Client: The target is an iron-sulfur cluster assembly protein from Chloroflexota: MTESTPEPEIRQVLAQVRHPEIANTLVDLGMLKDVVVEGNKVGITLLVPFVGIPIQVRDYIIDSLHQALTKVDASLEVEINIAEMSQDEIAKFIKMAQEGWLG

The starting nanobody is: EVQLVESGGGLVQPGGSLRLSCAASGRTFDASTMGWFRQAPGKGRELVASISIFIPNTYYPDSVEGRFTISRDNAKRMVYLQMNSLRAEDTAVYYCAARDYYGGGRQYYYWGQGTQVTVSS

Here is the predicted structure of the unmutated complex.
């Protein structure tokens, strides 16, 4: 009998992860894409608005995703890939970021 | 390796203006948020301005809003504080600071050595 964490629980945890500088979740900001759950393997694409996103922010977000999944199920094998947002995705990100900036 | 170096402090008359500069090197310019703090004698440090690196957002407390303006020049790796209509209570050591996220918090981890601003007749 396999004791895998159900996919909806994994998606719910990911939906709660927040940006360190903006009062919004990564999902709301359009930063999580192509979440794939197969058994204990979780694949995530982290969409970033610019190639030059501050490295401390990027690293914090990646660590936050790992920590959130580890707290749910430490046996998960997590792979996070970085990709750039489209121009439309950047525009939506910027509007939300300006409204939610934590100062 | 992180360095923040302030300049532009000095003695100025009430109602006068000063422009402070902060030269950031290494990873401090890559910080998501930078700010200016001040510390008057016998008081704690207080935030007087902050600026985001990637959106056009700034923050000022009521005590300086309308008089102080934070800005940045990415090409020169500089952050500035324009201080107008200076008052005696603005006398303080002014520090440039950069944020980081160690320990899961949003904290100003990197600090310059400060530049003195004195507002006196």
């Amino acid at each position: 009998m396999t004791e895998s964490t159900p996919e909806p629980e994994i998606r719910q945890v990911l939906a709660q992860v927040r940006h360190p500088e903006i009062a919004n979740t990564l999902v709301d900001l359009g930063m999580l894409k192509d979440v794939v759950v197969e058994g204990n393997k979780v694949g995530i694409t982290l969409l970033v608005p610019f190639v030059g996103i501050p490295i401390q922010v990027r690293d914090y977000i990646i660590d936050s995703l790992h920590q959130a999944l580890t707290k749910v199920d430490a046996s998960l094998e997590v792979e996070i890939n970085i990709a750039e947002m489209s121009q439309d995705e950047i525009a939506k990100f910027i509007k939300m970021a300006q409204e939610g900036w934590l100062g | 390796e992180v360095q923040l170096v302030e300049s532009g402090g000095g003695l100025v008359q009430p109602g006068g203006s000063l422009r402070l500069s902060c030269a950031a090197s290494g990873r401090t310019f890559d910080a998501s948020t930078m700010g200016w703090f001040r510390q008057a004698p016998g008081k704690g440090r207080e935030l007087v301005a902050s600026i985001s690196i990637f959106i056009p957002n700034t923050y000022y407390p009521d005590s300086v809003e309308g008089r102080f303006t934070i800005s940045r020049d990415n090409a020169k790796r500089m952050v500035y504080l324009q201080m107008n209509s200076l008052r005696a209570e603005d006398t303080a050591v002014y520090y440039c600071a950069a944020r980081d996220y160690y320990g899961g918090g949003r904290q100003y981890y990197y600090w310059g050595q400060g530049t003195q601003v004195t507002v006196s007749s």

Consultant: All structures and outcomes here are computed, with none measured by experiment.

Client: Numbering sequentially along each chain, do F54Y and N57K in the binder's CDR2 reduce its hold on the target?

Consultant: No, the predicted hold becomes firmer. F54 lay against target P54 and F93. Y54 hydrogen bonds to target E21 and packs against E21, I53, P54 and V57, plausibly because tyrosine adds a hydroxyl while keeping the ring. K57 retains contact with target W101 but loses the asparagine's bond to the Q98 backbone. Credit is shared, and this variant becomes the incumbent.

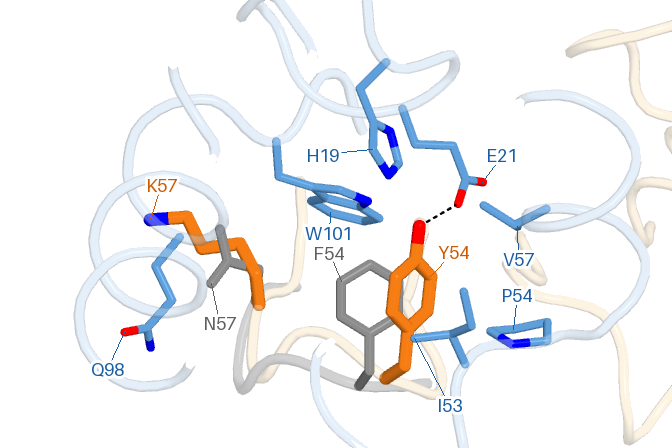
F54Y and N57K near target E21, P54 and W101, with old side chains gray, new ones orange and target residues blue. Throughout, dashed lines are the polar contacts of just the one model drawn; the text counts only contacts that most of the models share.

Client: If the Y101K variant were made, in CDR3, would it lose grip?

Consultant: Yes, its grip is predicted to loosen. Y101 rests on target P20, E21, Q56 and Y60, with hydrogen bonds to E21 and Q56. Lysine finds no lasting contact, and neighboring binder Y102 loses its bond to target D59. A positive charge near E21 seems no replacement for a broad ring.

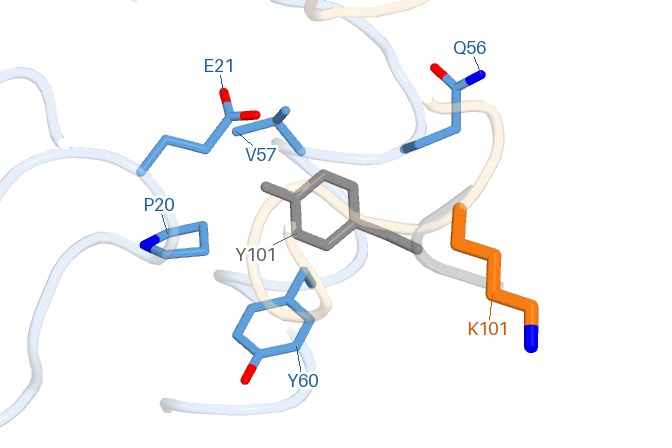
Y101K with target P20, E21, Q56, V57 and Y60.

Client: Do Y54K and P56R in CDR2 make the association less stable?

Consultant: Yes, far less stable in the prediction, with no reliable pose to inspect. The pair removes the tyrosine bonded to target E21 and the proline resting on target Q98. Losing the ring or the proline's rigidity could be responsible.

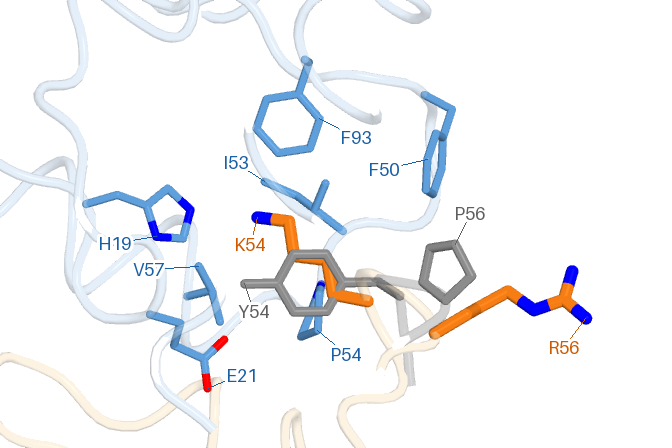
Y54K and P56R overlaid on the earlier pose, near target E21, I53, P54 and V57.

Client: Does S52M in CDR2 make a better or a worse binder?

Consultant: A much worse one, as modelled. Serine sits against target W101. Methionine reaches E21 too, but binder Y54 loses its hold on E21 and binder I55 leaves target I22. The longer side chain probably crowds its neighbors out of place.

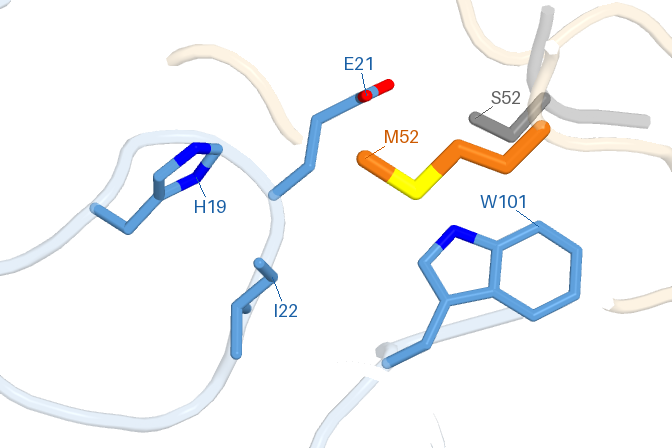
S52M with target H19, E21, I22 and W101.

Client: I'm tempted to drop I55A, also in CDR2. Would I miss a better binder?

Consultant: No, drop it; predicted binding declines. Isoleucine fits against target I22, A97, Q98 and W101, a largely nonpolar patch. Alanine makes only a backbone hydrogen bond to Q98, and binder Y54 loses target E21 and P54. New contacts form elsewhere, but apparently cannot replace that hydrophobic bulk.

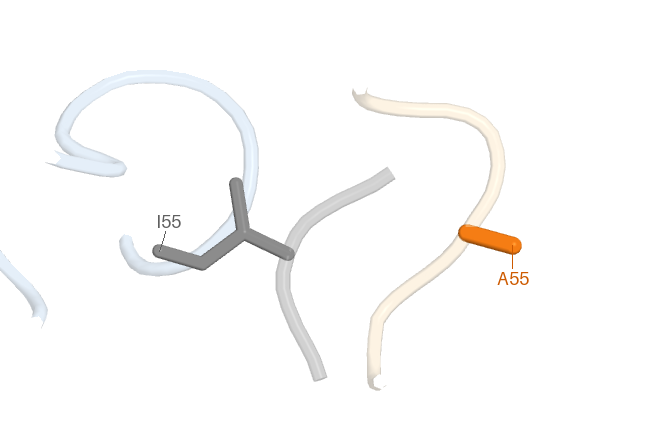
I55A with the old binder overlaid on the new pose and no target residue near enough to draw.

Client: Is S52A with P56K and R99D an upgrade or a downgrade?

Consultant: A large predicted downgrade, without a trustworthy pose. In CDR2, S52 touched target W101 and P56 touched Q98. In CDR3, R99 formed a salt bridge with target E21, which aspartate might repel, though this round cannot single out a cause.

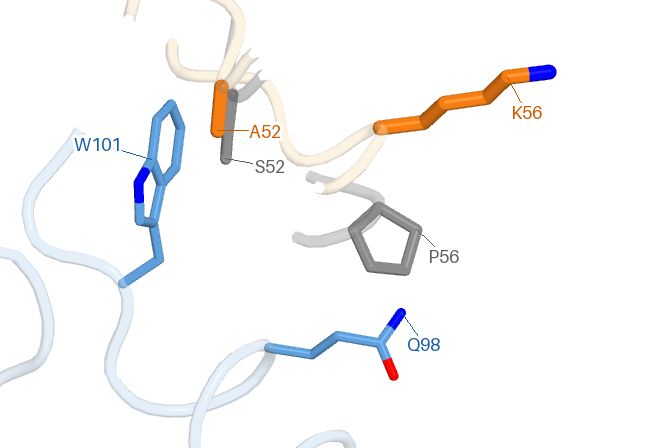
S52A and P56K overlaid on the earlier pose, beside target Q98 and W101.

Client: Does K57R in CDR2 reduce the hold?

Consultant: No, the computed hold is about the same. Arginine keeps lysine's contact with target W101, adds packing against Q98 and bonds to its backbone. The extra contacts bring no clear benefit, so K57 stays.

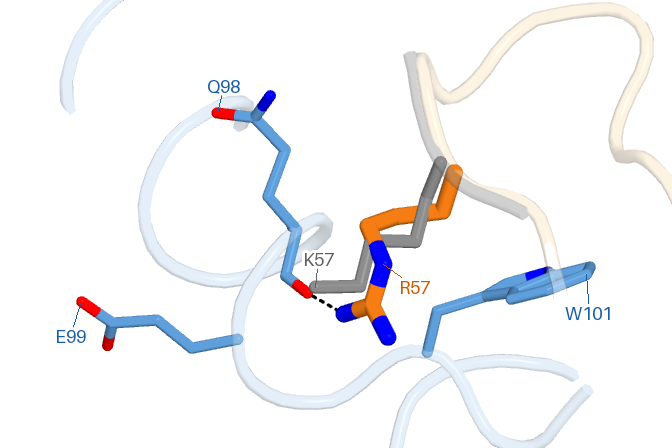
K57R with target Q98, E99 and W101.

Client: Would a variant with T58P, Y101F and R106K lose grip?

Consultant: Yes, the expected grip loosens greatly, and the pose is uncertain. In CDR3, phenylalanine lacks the hydroxyl Y101 can offer target E21, and lysine replaces an arginine lying on target L102. T58 only grazed target W101, but proline might distort CDR2. Any of these could contribute.

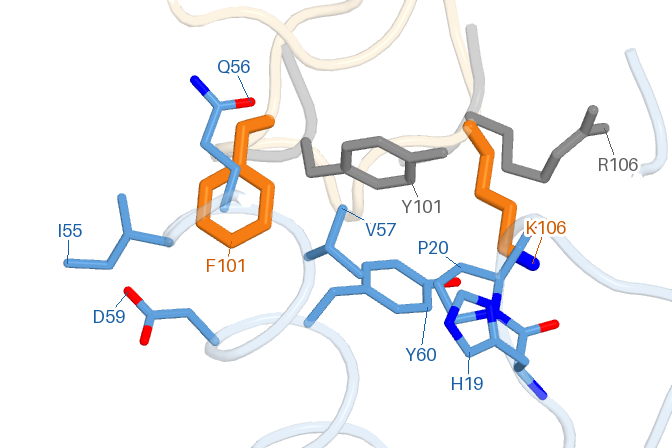
Y101F and R106K overlaid on the earlier pose, near target P20, Q56 and Y60.

Client: Does I53T in CDR2 make the association less stable?

Consultant: No, the predicted association becomes more stable. The binder's isoleucine packed against target P54, whereas the smaller, more polar threonine hardly reaches it. The contacts don't explain the gain, but T53 joins the incumbent.

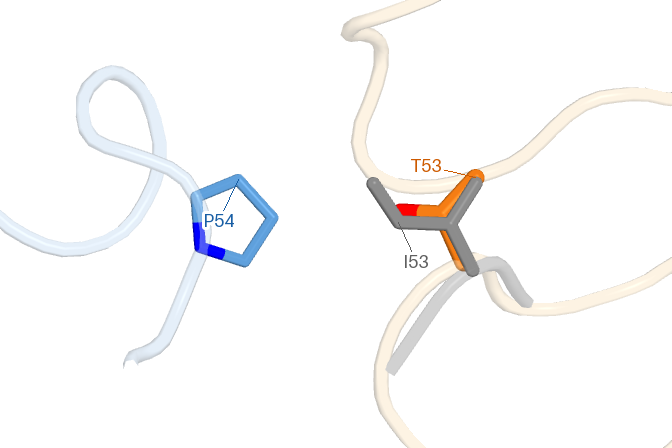
I53T beside target P54.

Client: Do I55N, Y101H and Y102F together make a better or a worse binder?

Consultant: A far worse one by prediction, with no dependable pose. Asparagine puts a polar group where I55 met target I22, A97 and W101. In CDR3, histidine shrinks the ring that spanned target P20 to Y60, and phenylalanine removes the hydroxyl Y102 could offer target D59. Their effects cannot be separated.

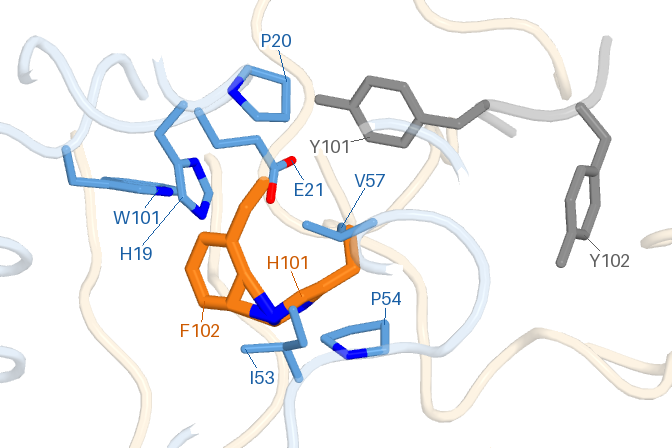
Y101H and Y102F overlaid on the earlier pose, with target P20, E21, P54 and V57.

Client: If I drop the variant with S32Y, R99N and Y101R, do I miss a better binder?

Consultant: No, drop it; modelled binding falls sharply and no convincing pose emerges. S32 in CDR1, and R99 and Y101 in CDR3, all made polar contacts with target E21. Changing them together may dismantle that network, though none can be blamed alone.

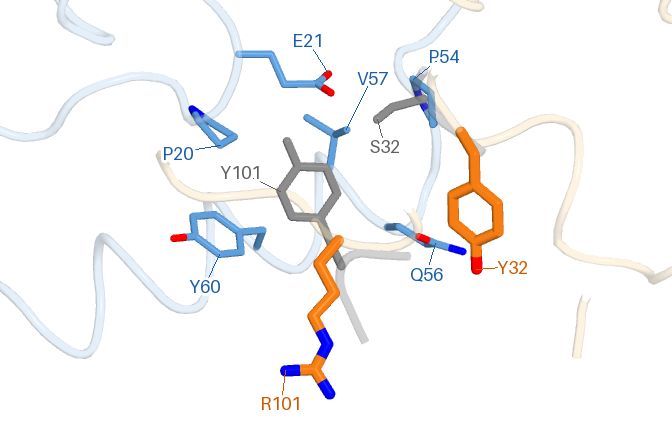
S32Y and Y101R overlaid on the earlier pose, near target E21, P54, Q56 and Y60.

Client: Is D30I in CDR1 with S52I in CDR2 an upgrade or a downgrade?

Consultant: A steep computed downgrade. Position 30 stays peripheral, brushing target Q56 as well as P54. I52, like methionine earlier, reaches target E21 alongside W101, while binder Y54 stops packing on E21 and bonds to target H19. Binder P56 also loses its packing on target Q98. Crowding is plausible, but D30I may contribute too.

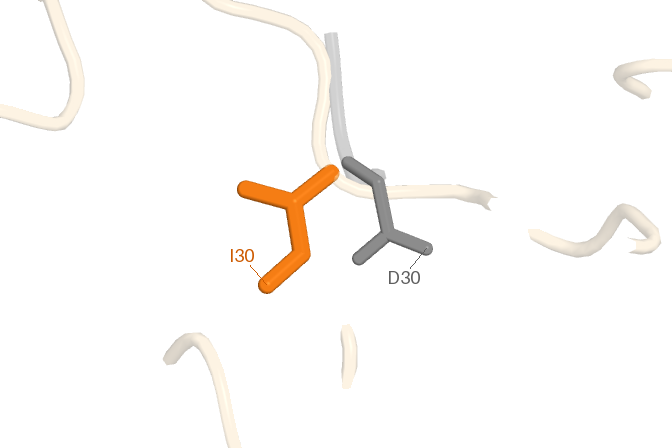
D30I, with no target residue near enough to draw.

Client: Do A31G, I51L and Y59K reduce the hold?

Consultant: No, the predicted hold becomes firmer. In CDR2, Y59 only skimmed target W101, whereas lysine packs against W101 and G103, perhaps because its flexible chain fits better. L51 grazes W101 as isoleucine did, and G31 in CDR1 now brushes target P54. No substitution gets sole credit, and all three enter the incumbent.

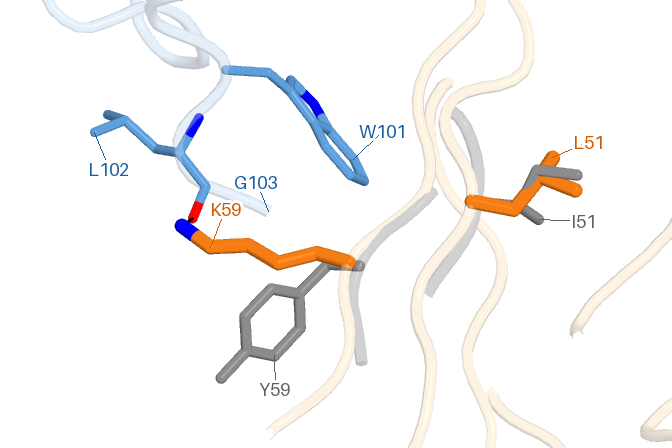
I51L and Y59K with target W101, L102 and G103.

Client: Would R106L in CDR3 lose grip?

Consultant: No, its modelled grip stays about the same. Arginine lay against target P20 and bonded to its backbone. Leucine spreads over P20, E21, Q56 and Y60, but binder Y101 loses its contact with E21. Gains and losses seem to cancel, and R106 stays.

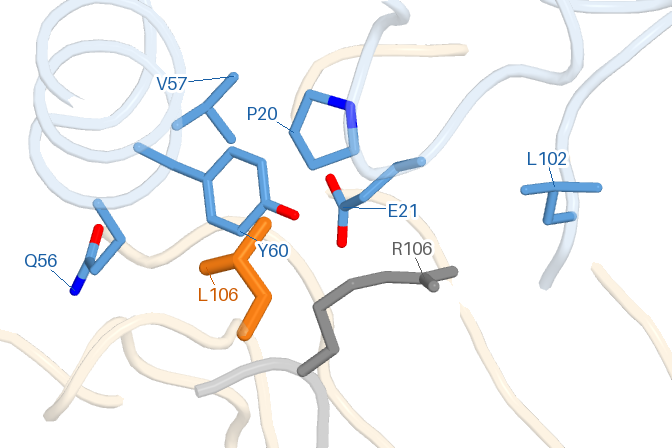
R106L with target P20, E21, Q56 and Y60.

Client: Does D30L in CDR1 make the association less stable?

Consultant: Yes, it is predicted to be much less stable. Aspartate barely meets target P54, and leucine only skims P54 and Q56, so the contacts don't account for this. Together with the D30I round, it suggests that a hydrophobic side chain is unwelcome here.

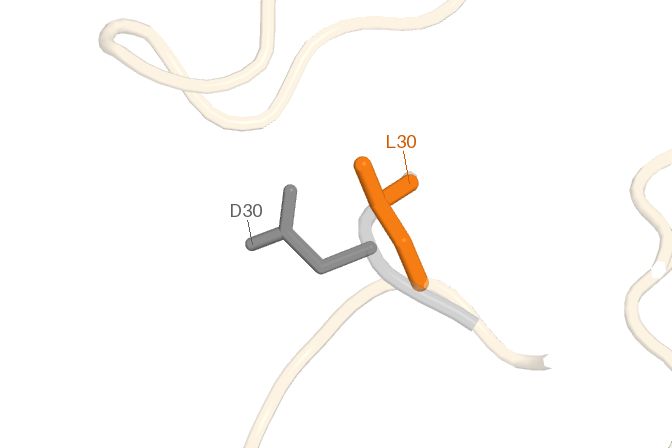
D30L, with no target residue near enough to draw.

Client: Does R99S in CDR3 make a better or a worse binder?

Consultant: A better one, as predicted, and it becomes the incumbent. By this round R99 no longer shows its salt bridge to target E21, only a bond to the G103 backbone. Serine gives that up and just brushes target Q56. Meanwhile binder R27 packs against Q56 and the backbone of binder G104 bonds to target Y60, so the smaller residue may let the loops settle.

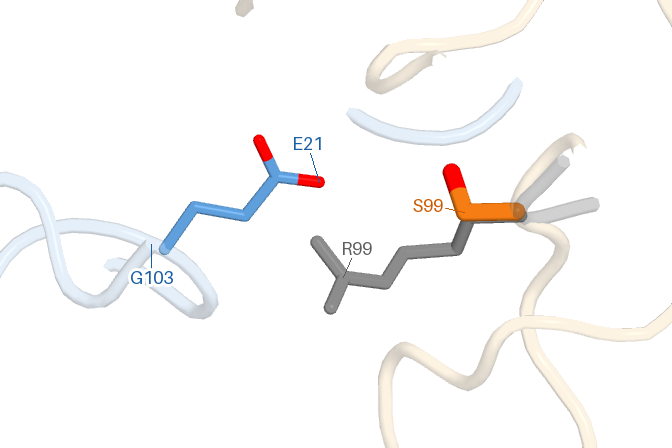
R99S with target E21 and G103.

Client: I'm tempted to drop L51I in CDR2. Would I miss a better binder?

Consultant: No, drop it; computed binding declines. Either residue only grazes target W101. Binder T33 gains contact with W101, while binder R27 leaves target Q56. The effect looks indirect, and suggests leucine contributed to the earlier three-substitution gain.

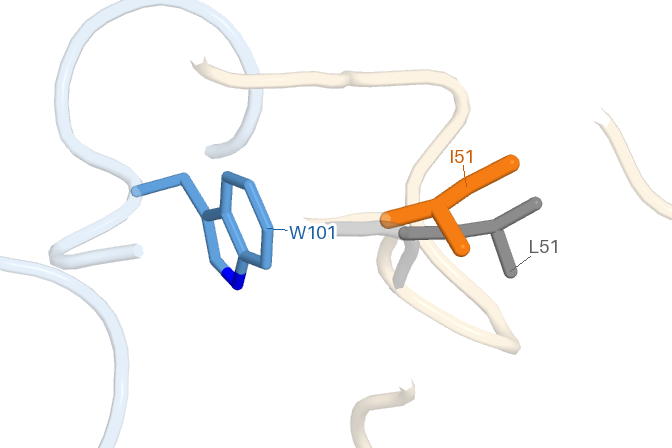
L51I beside target W101.

Client: Is Y54V with G104I and G105V an upgrade or a downgrade?

Consultant: A major predicted downgrade, with the pose in doubt. Valine removes the CDR2 ring and hydroxyl that engaged target E21, I53, P54 and V57. Both CDR3 glycines lay by target Y60, where branched side chains could clash or stiffen the loop. The causes cannot be disentangled.

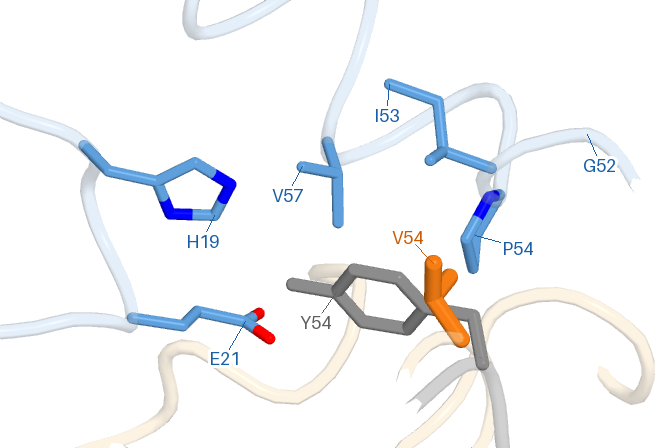
Y54V overlaid on the earlier pose, near target E21, I53, P54 and V57.

Client: Which design comes out best overall?

Consultant: The one carrying A31G, I51L, I53T, F54Y, N57K, Y59K and R99S. It is predicted to bind far better than the start, with a confidently modelled interface: EVQLVESGGGLVQPGGSLRLSCAASGRTFDGSTMGWFRQAPGKGRELVASLSTYIPKTKYPDSVEGRFTISRDNAKRMVYLQMNSLRAEDTAVYYCAASDYYGGGRQYYYWGQGTQVTVSS

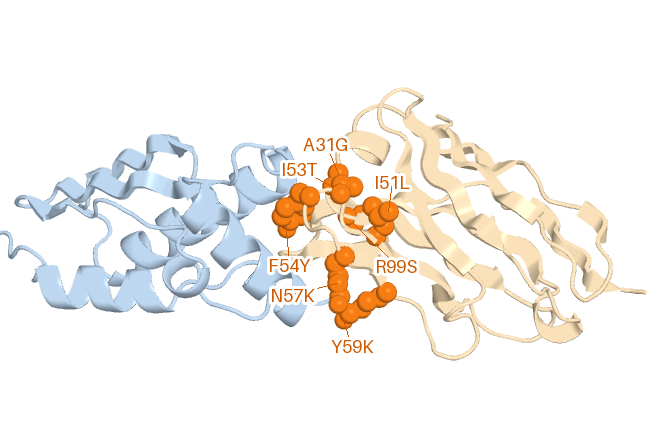
The whole final complex, with the target pale blue, the binder pale orange and side chains differing from the start as orange spheres.

Client: What does this target want from a binder?

Consultant: The predictions favor tyrosines at binder positions 54 and 101, with their rings against the surface around target P20, P54, V57 and Y60. Both hydrogen bond to target E21, as does binder S32.

They also favor hydrophobic bulk at binder 55, against target I22, A97 and W101, with binder P56 beside target Q98. Long, basic side chains suit the area around target W101: lysine or arginine at binder 57, and lysine at 59, though the latter was never changed alone. Binder G104 offers its backbone to target Y60. Serine at 52 and 99, threonine at 53 and leucine at 51 are preferred, probably for how they let the loops sit.

The predictions argue against bulk at binder 52, hydrophobic residues at 30, trimming I55 and replacing either key tyrosine, although Y54 was only replaced alongside other substitutions. Extra contacts are not reliably a gain, especially when they displace those tyrosines from target E21.